Researcher: The target is the molybdopterin synthase sulfur carrier subunit from the Bacteroidota/Chlorobiota group.

Target sequence: MLEGWKVKIQVCFFSVVRDIVGTDARQLSLPDGSTAAVVLETLGADHPRLLEWKHSIRFAVNQTYAPAETVLNEGDEVALIPPTSGG

Starting minibinder: DPDAVDRRILKQIPILLRILVNALREAGPGIGEGDEDFEELIRNALDNLLALVRRYRRRQARRAAAQ

Predicted complex (target, then binder):
Amino acid sequence: MLEGWKVKIQVCFFSVVRDIVGTDARQLSLPDGSTAAVVLETLGADHPRLLEWKHSIRFAVNQTYAPAETVLNEGDEVALIPPTSGG
Amino acid sequence: DPDAVDRRILKQIPILLRILVNALREAGPGIGEGDEDFEELIRNALDNLLALVRRYRRRQARRAAAQ
């Protein structure tokens, strides 16, 4: 019952991620219990090229670098930080 | 709206700066293990910050040229 609640997440986009998504920031509504990784998966449904960067993008939750499995809460800010140099 | 873009850039610069500061003070579980991984996190944040600064400056130069 309560497991069906959604949380509103603010997402910030930089560099190539911004170019792919087409904006600097967006609000997402995600199922309660969603992790930072779910943000990328959700955006990848509408922007498949974003998934090519899946293993290179780092997550920051509320301005702190965090693992992809970090659980998100209502009002959290998630930054998708891509690399800017080729290797 | 050109003013809105500039305001957004100015809001995002402090976000990256805070991420850098927080990386020095704390790291999430399993994040920044080893010197090479830590330096990559810092480099990525610094490079994205520089990109935002350059974007802002380029936009200001275009506005000055248009006066």

Modeller: All structures and effects on binding described here come from computation, not experiment.

Researcher: How does the design with I15M and R18Q in helix 1, and E40D and R55Y in helix 2, fare?

Modeller: It ranks about level, so the start remains the working design. Met15 fits more closely against target Cys12, Gln63 and Glu77, and Gln18 still meets Gln63. Tyr55 removes a like-charge pairing with target Arg18, but it and Asp40 give up salt bridges to target Asp24 and Arg58, respectively. Gains and losses may cancel.

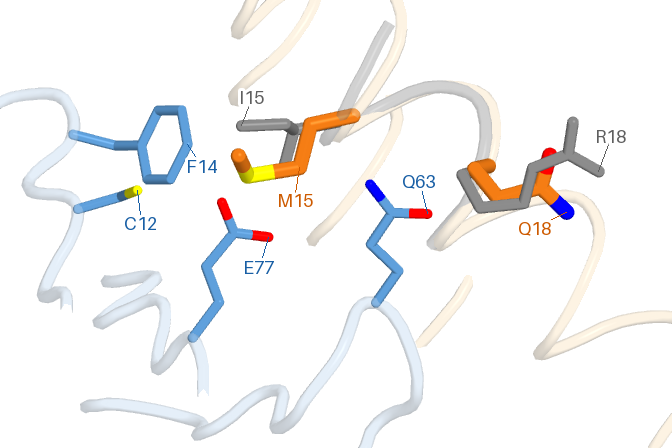
I15M and R18Q near target Cys12, Phe14, Gln63 and Glu77, with old side chains gray, new ones orange and target residues blue. In every panel, a dashed line is a polar contact in that particular model; some don't hold up in repeat predictions, and the text doesn't count them.

Researcher: What about D47S and L52Y in helix 2?

Modeller: That ranks worse. Ser47 keeps the hydrogen bond to target Thr84, while Tyr52 stays against Phe14 and adds a bond to Ser15's backbone. Those contacts don't explain the decline, though binder Glu40 loses its salt bridge to target Arg58.

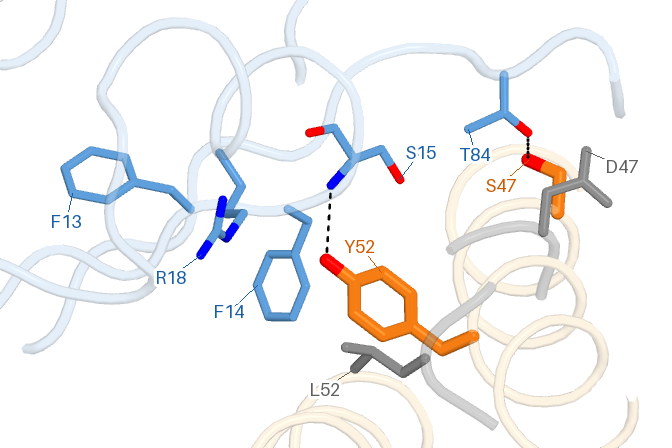
L52Y and D47S near target Phe14, Ser15 and Thr84.

Researcher: And I31M in the loop, with D47E?

Modeller: The ranking hardly moves, and neither is kept. Met31 loses isoleucine's contact with target Ala66 and Pro67, suggesting that contact is dispensable. The longer Glu47 still hydrogen-bonds to target Thr84.

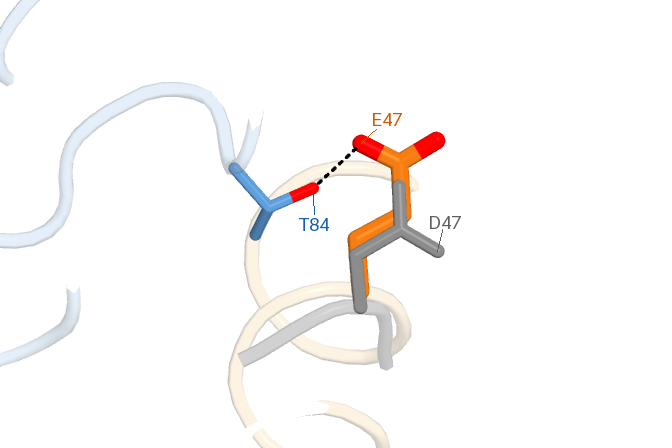
D47E beside target Thr84.

Researcher: What happens with K11R in helix 1, plus L41F, N44L and R57Q in helix 2?

Modeller: This ranks better and becomes the working design. Leu41 lay against target Arg58 and Tyr65; phenylalanine also reaches Phe59, Ala60 and Ile81. Leu44 settles against target Arg58, Ile81, Pro82 and Pro83, which asparagine only grazed. Arg11 gains a salt bridge to target Asp24, while position 57 stays off the interface. Covering this largely nonpolar surface plausibly helps, but no mutation is isolated.

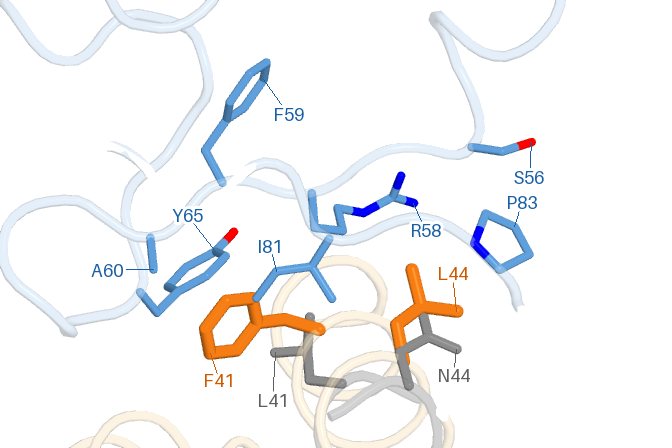
L41F and N44L among target Arg58, Phe59, Ala60, Tyr65, Ile81 and Pro83.

Researcher: How do L44Y and N48S, a helical turn apart, compare?

Modeller: They rank worse. The bulkier Tyr44 loses contact with target Ile81. Asn48 hydrogen-bonded to target Ser15 and the Pro82 backbone and rested against Thr84; serine makes neither bond, probably being too short.

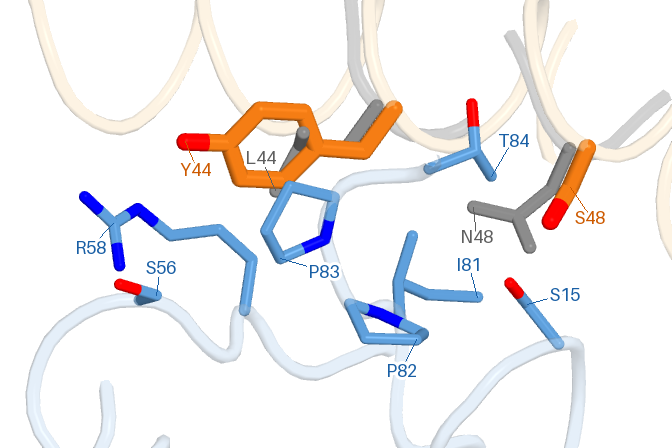
L44Y and N48S near target Ser15, Arg58, Ile81, Pro82 and Thr84.

Researcher: What do Q12G in helix 1 and L52K in helix 2 do?

Modeller: The design ranks far worse, and no reliable bound arrangement emerges. Gln12 bonded to target Phe13's backbone and lay against Phe14, whereas Leu52 had no steady contact in the working design. Glycine removes that side chain and may loosen the helix, though lysine could also contribute.

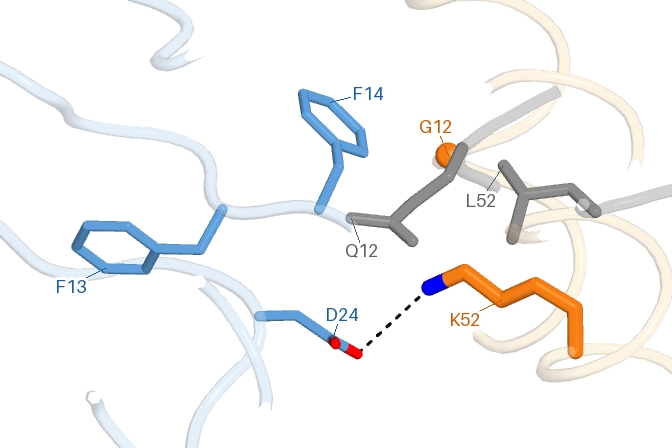
Q12G and L52K near target Phe13, Phe14 and Asp24.

Researcher: And V5E in helix 1 with G32H in the loop?

Modeller: The pair ranks better and joins the working design. Neither old residue held a steady contact. Now Glu5 forms a salt bridge with target Arg18, and His32 rests against target Tyr65. Either could account for the gain, which comes despite binder Ile19 and Phe41 losing contact with target Ile81.

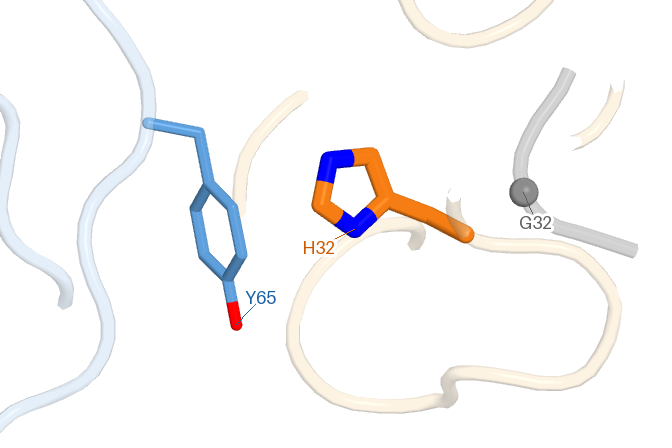
G32H beside target Tyr65.

Researcher: What about Q12H, I15G and N22Q in helix 1, with N48T?

Modeller: This design ranks worse. His12 trades the target Phe13 backbone bond for one to Asp24, and Gly15 leaves Phe14. Gln22 touches target Thr64 but loses the bond to Gln63's backbone. Thr48 meets target Phe14 without asparagine's hydrogen bonds. The new contacts apparently don't compensate.

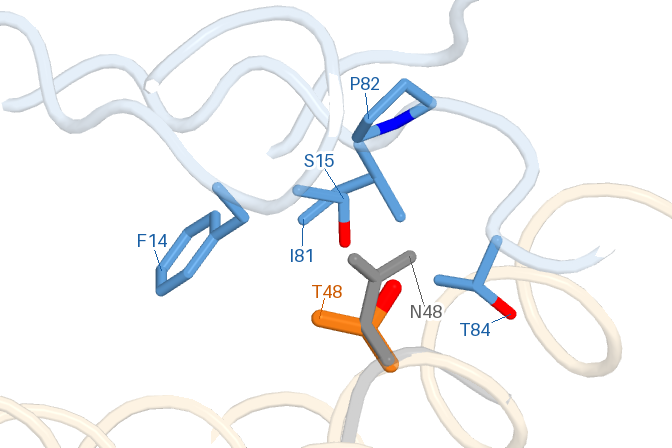
N48T near target Phe14, Ser15, Pro82 and Thr84.

Researcher: And N48T paired with E5Y?

Modeller: Again it ranks worse. Thr48 lacks the bonds to target Ser15 and Pro82, and uncharged Tyr5 gives up the salt bridge to target Arg18. Either loss could matter.

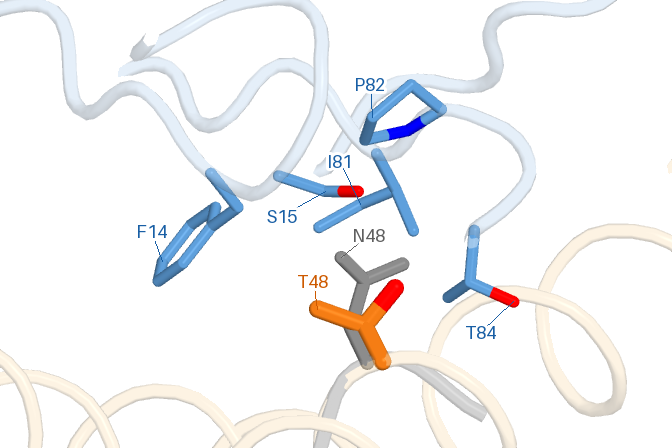
N48T with target Phe14, Ser15, Ile81, Pro82 and Thr84.

Researcher: How about D37E, L44R, D47N and N48L along helix 2?

Modeller: Together they rank worse. Glu37 retains the salt bridge to target Arg58, and Asn47 gains a bond to Thr84. Arg44 bonds to the backbones of target Ser56 and Ile81 but brings positive charge near Arg58. Leu48 swaps hydrogen bonds for nonpolar contact with target Phe14 and Ile81. Repulsion and the lost bonds are plausible costs.

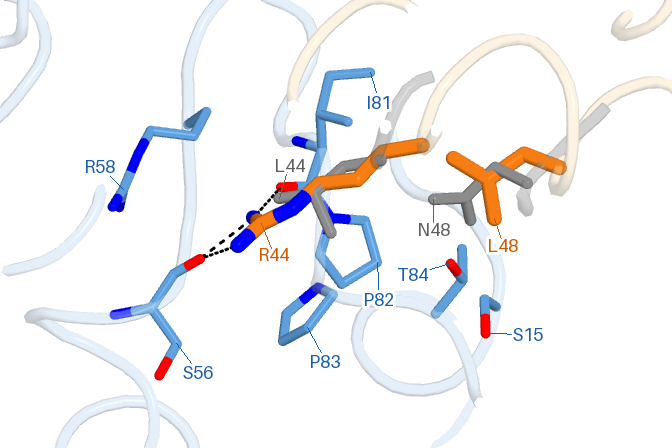
L44R and N48L near target Ser15, Ser56, Arg58, Ile81 and Pro82.

Researcher: What comes of N22S and F41E?

Modeller: A design that ranks worse. Ser22 bonds to target Thr64 instead of Gln63's backbone. Glu41 gains a salt bridge to target Arg58 but abandons Phe59 and Ala60, and binder His32 leaves target Tyr65. A charge seems a poor substitute for the ring here.

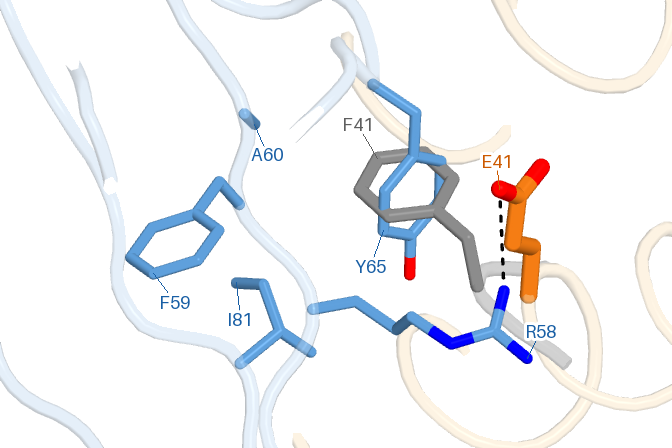
F41E near target Arg58, Phe59, Ala60 and Tyr65.

Researcher: And I19F in helix 1, with F38L, L44A and D47E in helix 2?

Modeller: That combination ranks worse. Phe19 extends from target Ala60 and Gln63 to Phe14, Ala79 and Ile81. Leu38 keeps contact with target Tyr65, and Glu47 still only brushes Thr84. However, little Ala44 largely vacates leucine's site, and binder His32 loses target Tyr65, which may outweigh the added contact.

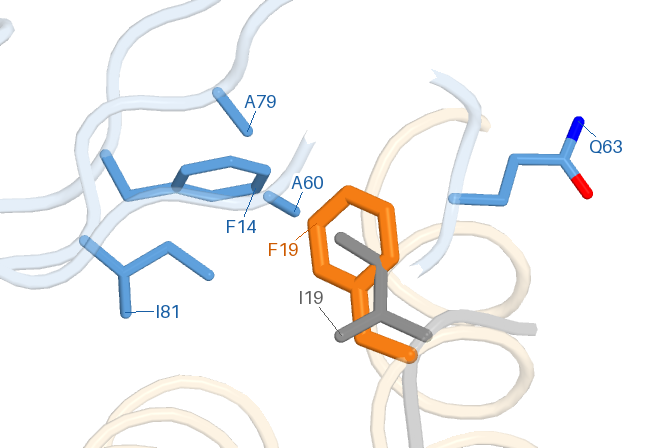
I19F among target Phe14, Ala60, Gln63, Ala79 and Ile81.

Researcher: What about L16N and N22D in helix 1, with F41G and A51M in helix 2?

Modeller: They rank far worse, leaving the binder's placement uncertain. Previously, Leu16 touched target Phe14, Asn22 bonded to Gln63's backbone, Phe41 covered Arg58, Phe59, Ala60 and Tyr65, and Ala51 skimmed Thr84. Removing hydrophobic side chains from both helices may undermine the interface or the fold.

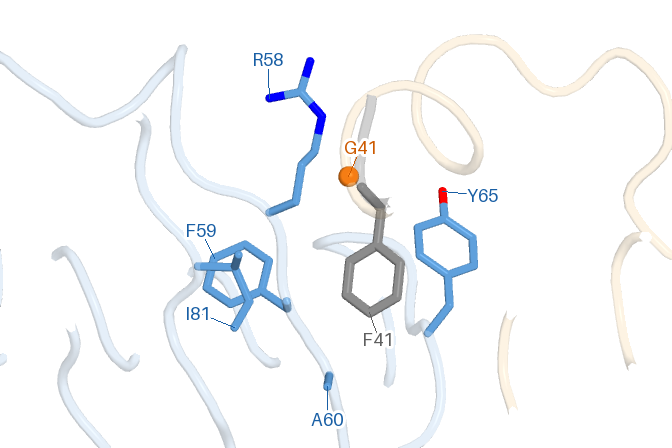
F41G, overlaid on the earlier design's pose, near target Arg58, Phe59, Ala60 and Tyr65.

Researcher: How do R18T in helix 1 and F38I, A45I and N48V in helix 2 fare?

Modeller: The result ranks worse. Thr18 and Ile38 preserve contact with target Gln63 and Tyr65, respectively, and Ile45 sits closer to Ile81. But valine's side chain cannot make Asn48's hydrogen bonds, and binder Asp37 loses its salt bridge to target Arg58, both possible causes.

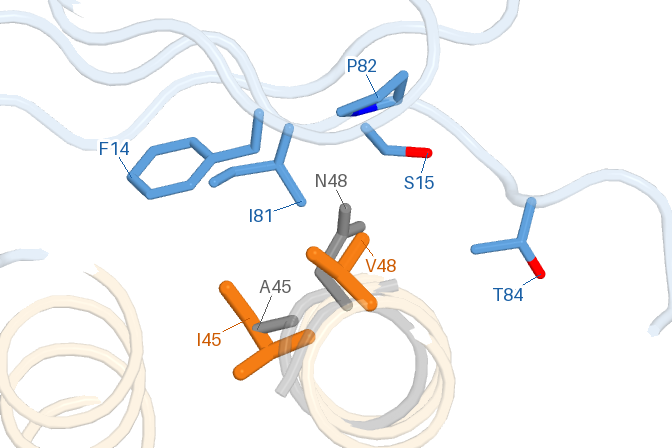
N48V and A45I near target Ser15, Ile81, Pro82 and Thr84.

Researcher: And R8D, I15M and L16F in helix 1, with A51G?

Modeller: These rank worse. Position 8 exchanges like-charge proximity to target Arg18 for the same problem with Asp24. Met15 and Phe16 keep contact with target Phe14, Phe16 also reaches Ile81, and Gly51 leaves Thr84. Binder Gln12 and Asn48 lose their bonds to target Phe13 and Ser15, perhaps through a shift in fit.

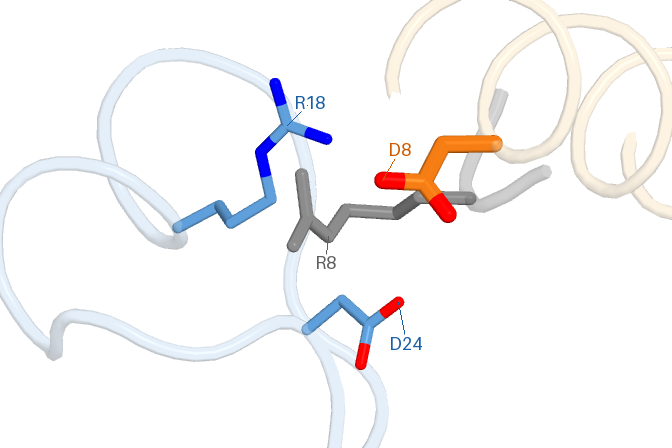
R8D near target Arg18 and Asp24.

Researcher: What about E5K and R8S in helix 1, with F38D and D47R in helix 2?

Modeller: This ranks worse. Ser8 hydrogen-bonds to target Asp24 and Arg47 rests on Thr84, but Lys5 cannot pair with target Arg18, and Asp38 scarcely reaches Tyr65. Binder His32 and Asp37 also lose target Tyr65 and Arg58, respectively, so the cost may be shared.

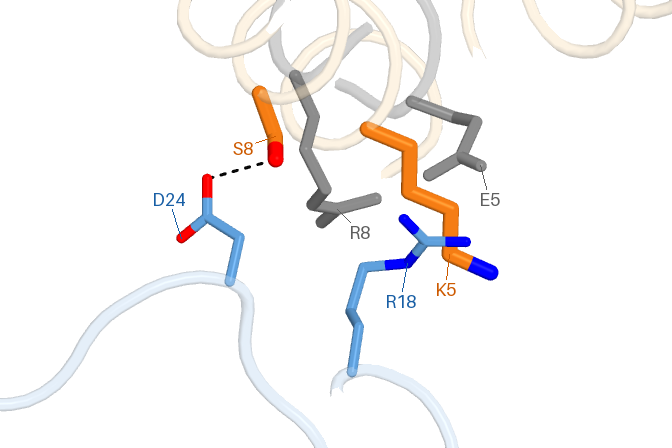
R8S and E5K near target Arg18 and Asp24.

Researcher: Which design ranks best overall?

Modeller: The one carrying V5E, K11R, G32H, L41F, N44L and R57Q, which ranks better than the start and has a confidently predicted interface.

Its sequence: DPDAEDRRILRQIPILLRILVNALREAGPGIHEGDEDFEEFIRLALDNLLALVRRYQRRQARRAAAQ

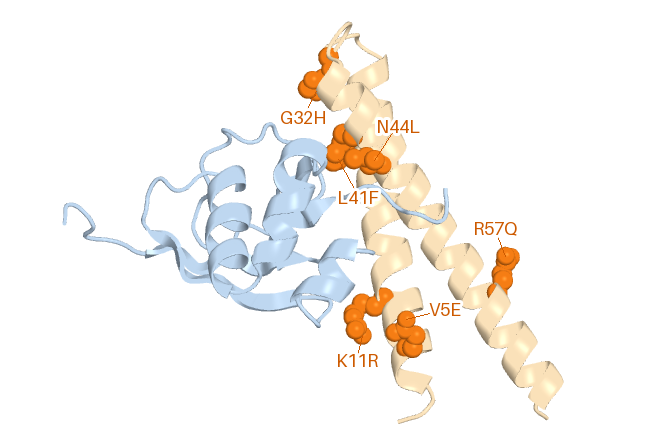
The final complex, with the target pale blue, the binder pale orange and side chains differing from the start as orange spheres.

Researcher: What does this target want from a binder?

Modeller: The predictions favor a hydrophobic center: an aromatic ring at binder position 41 over target Phe59, Ala60 and Tyr65, and leucine at 44 against Ile81, Pro82 and Pro83. Binder Ile15 and Leu16 cover target Phe14, Ile19 meets Ala60, and His32 and Phe38 contact Tyr65.

Around that center, they favor well-placed amides: binder Asn48 for target Ser15 and Pro82, and Gln12 and Asn22 for the Phe13 and Gln63 backbones. Complementary charges complete the interface, with binder Glu5, Arg11 and Asp37 facing target Arg18, Asp24 and Arg58, respectively.

Because mutations come in groups, individual preferences remain inferences. The predictions argue against replacing Asn48, putting small or charged residues at 41 or 44, giving up the acid at 5, and placing glycine at helical contact positions.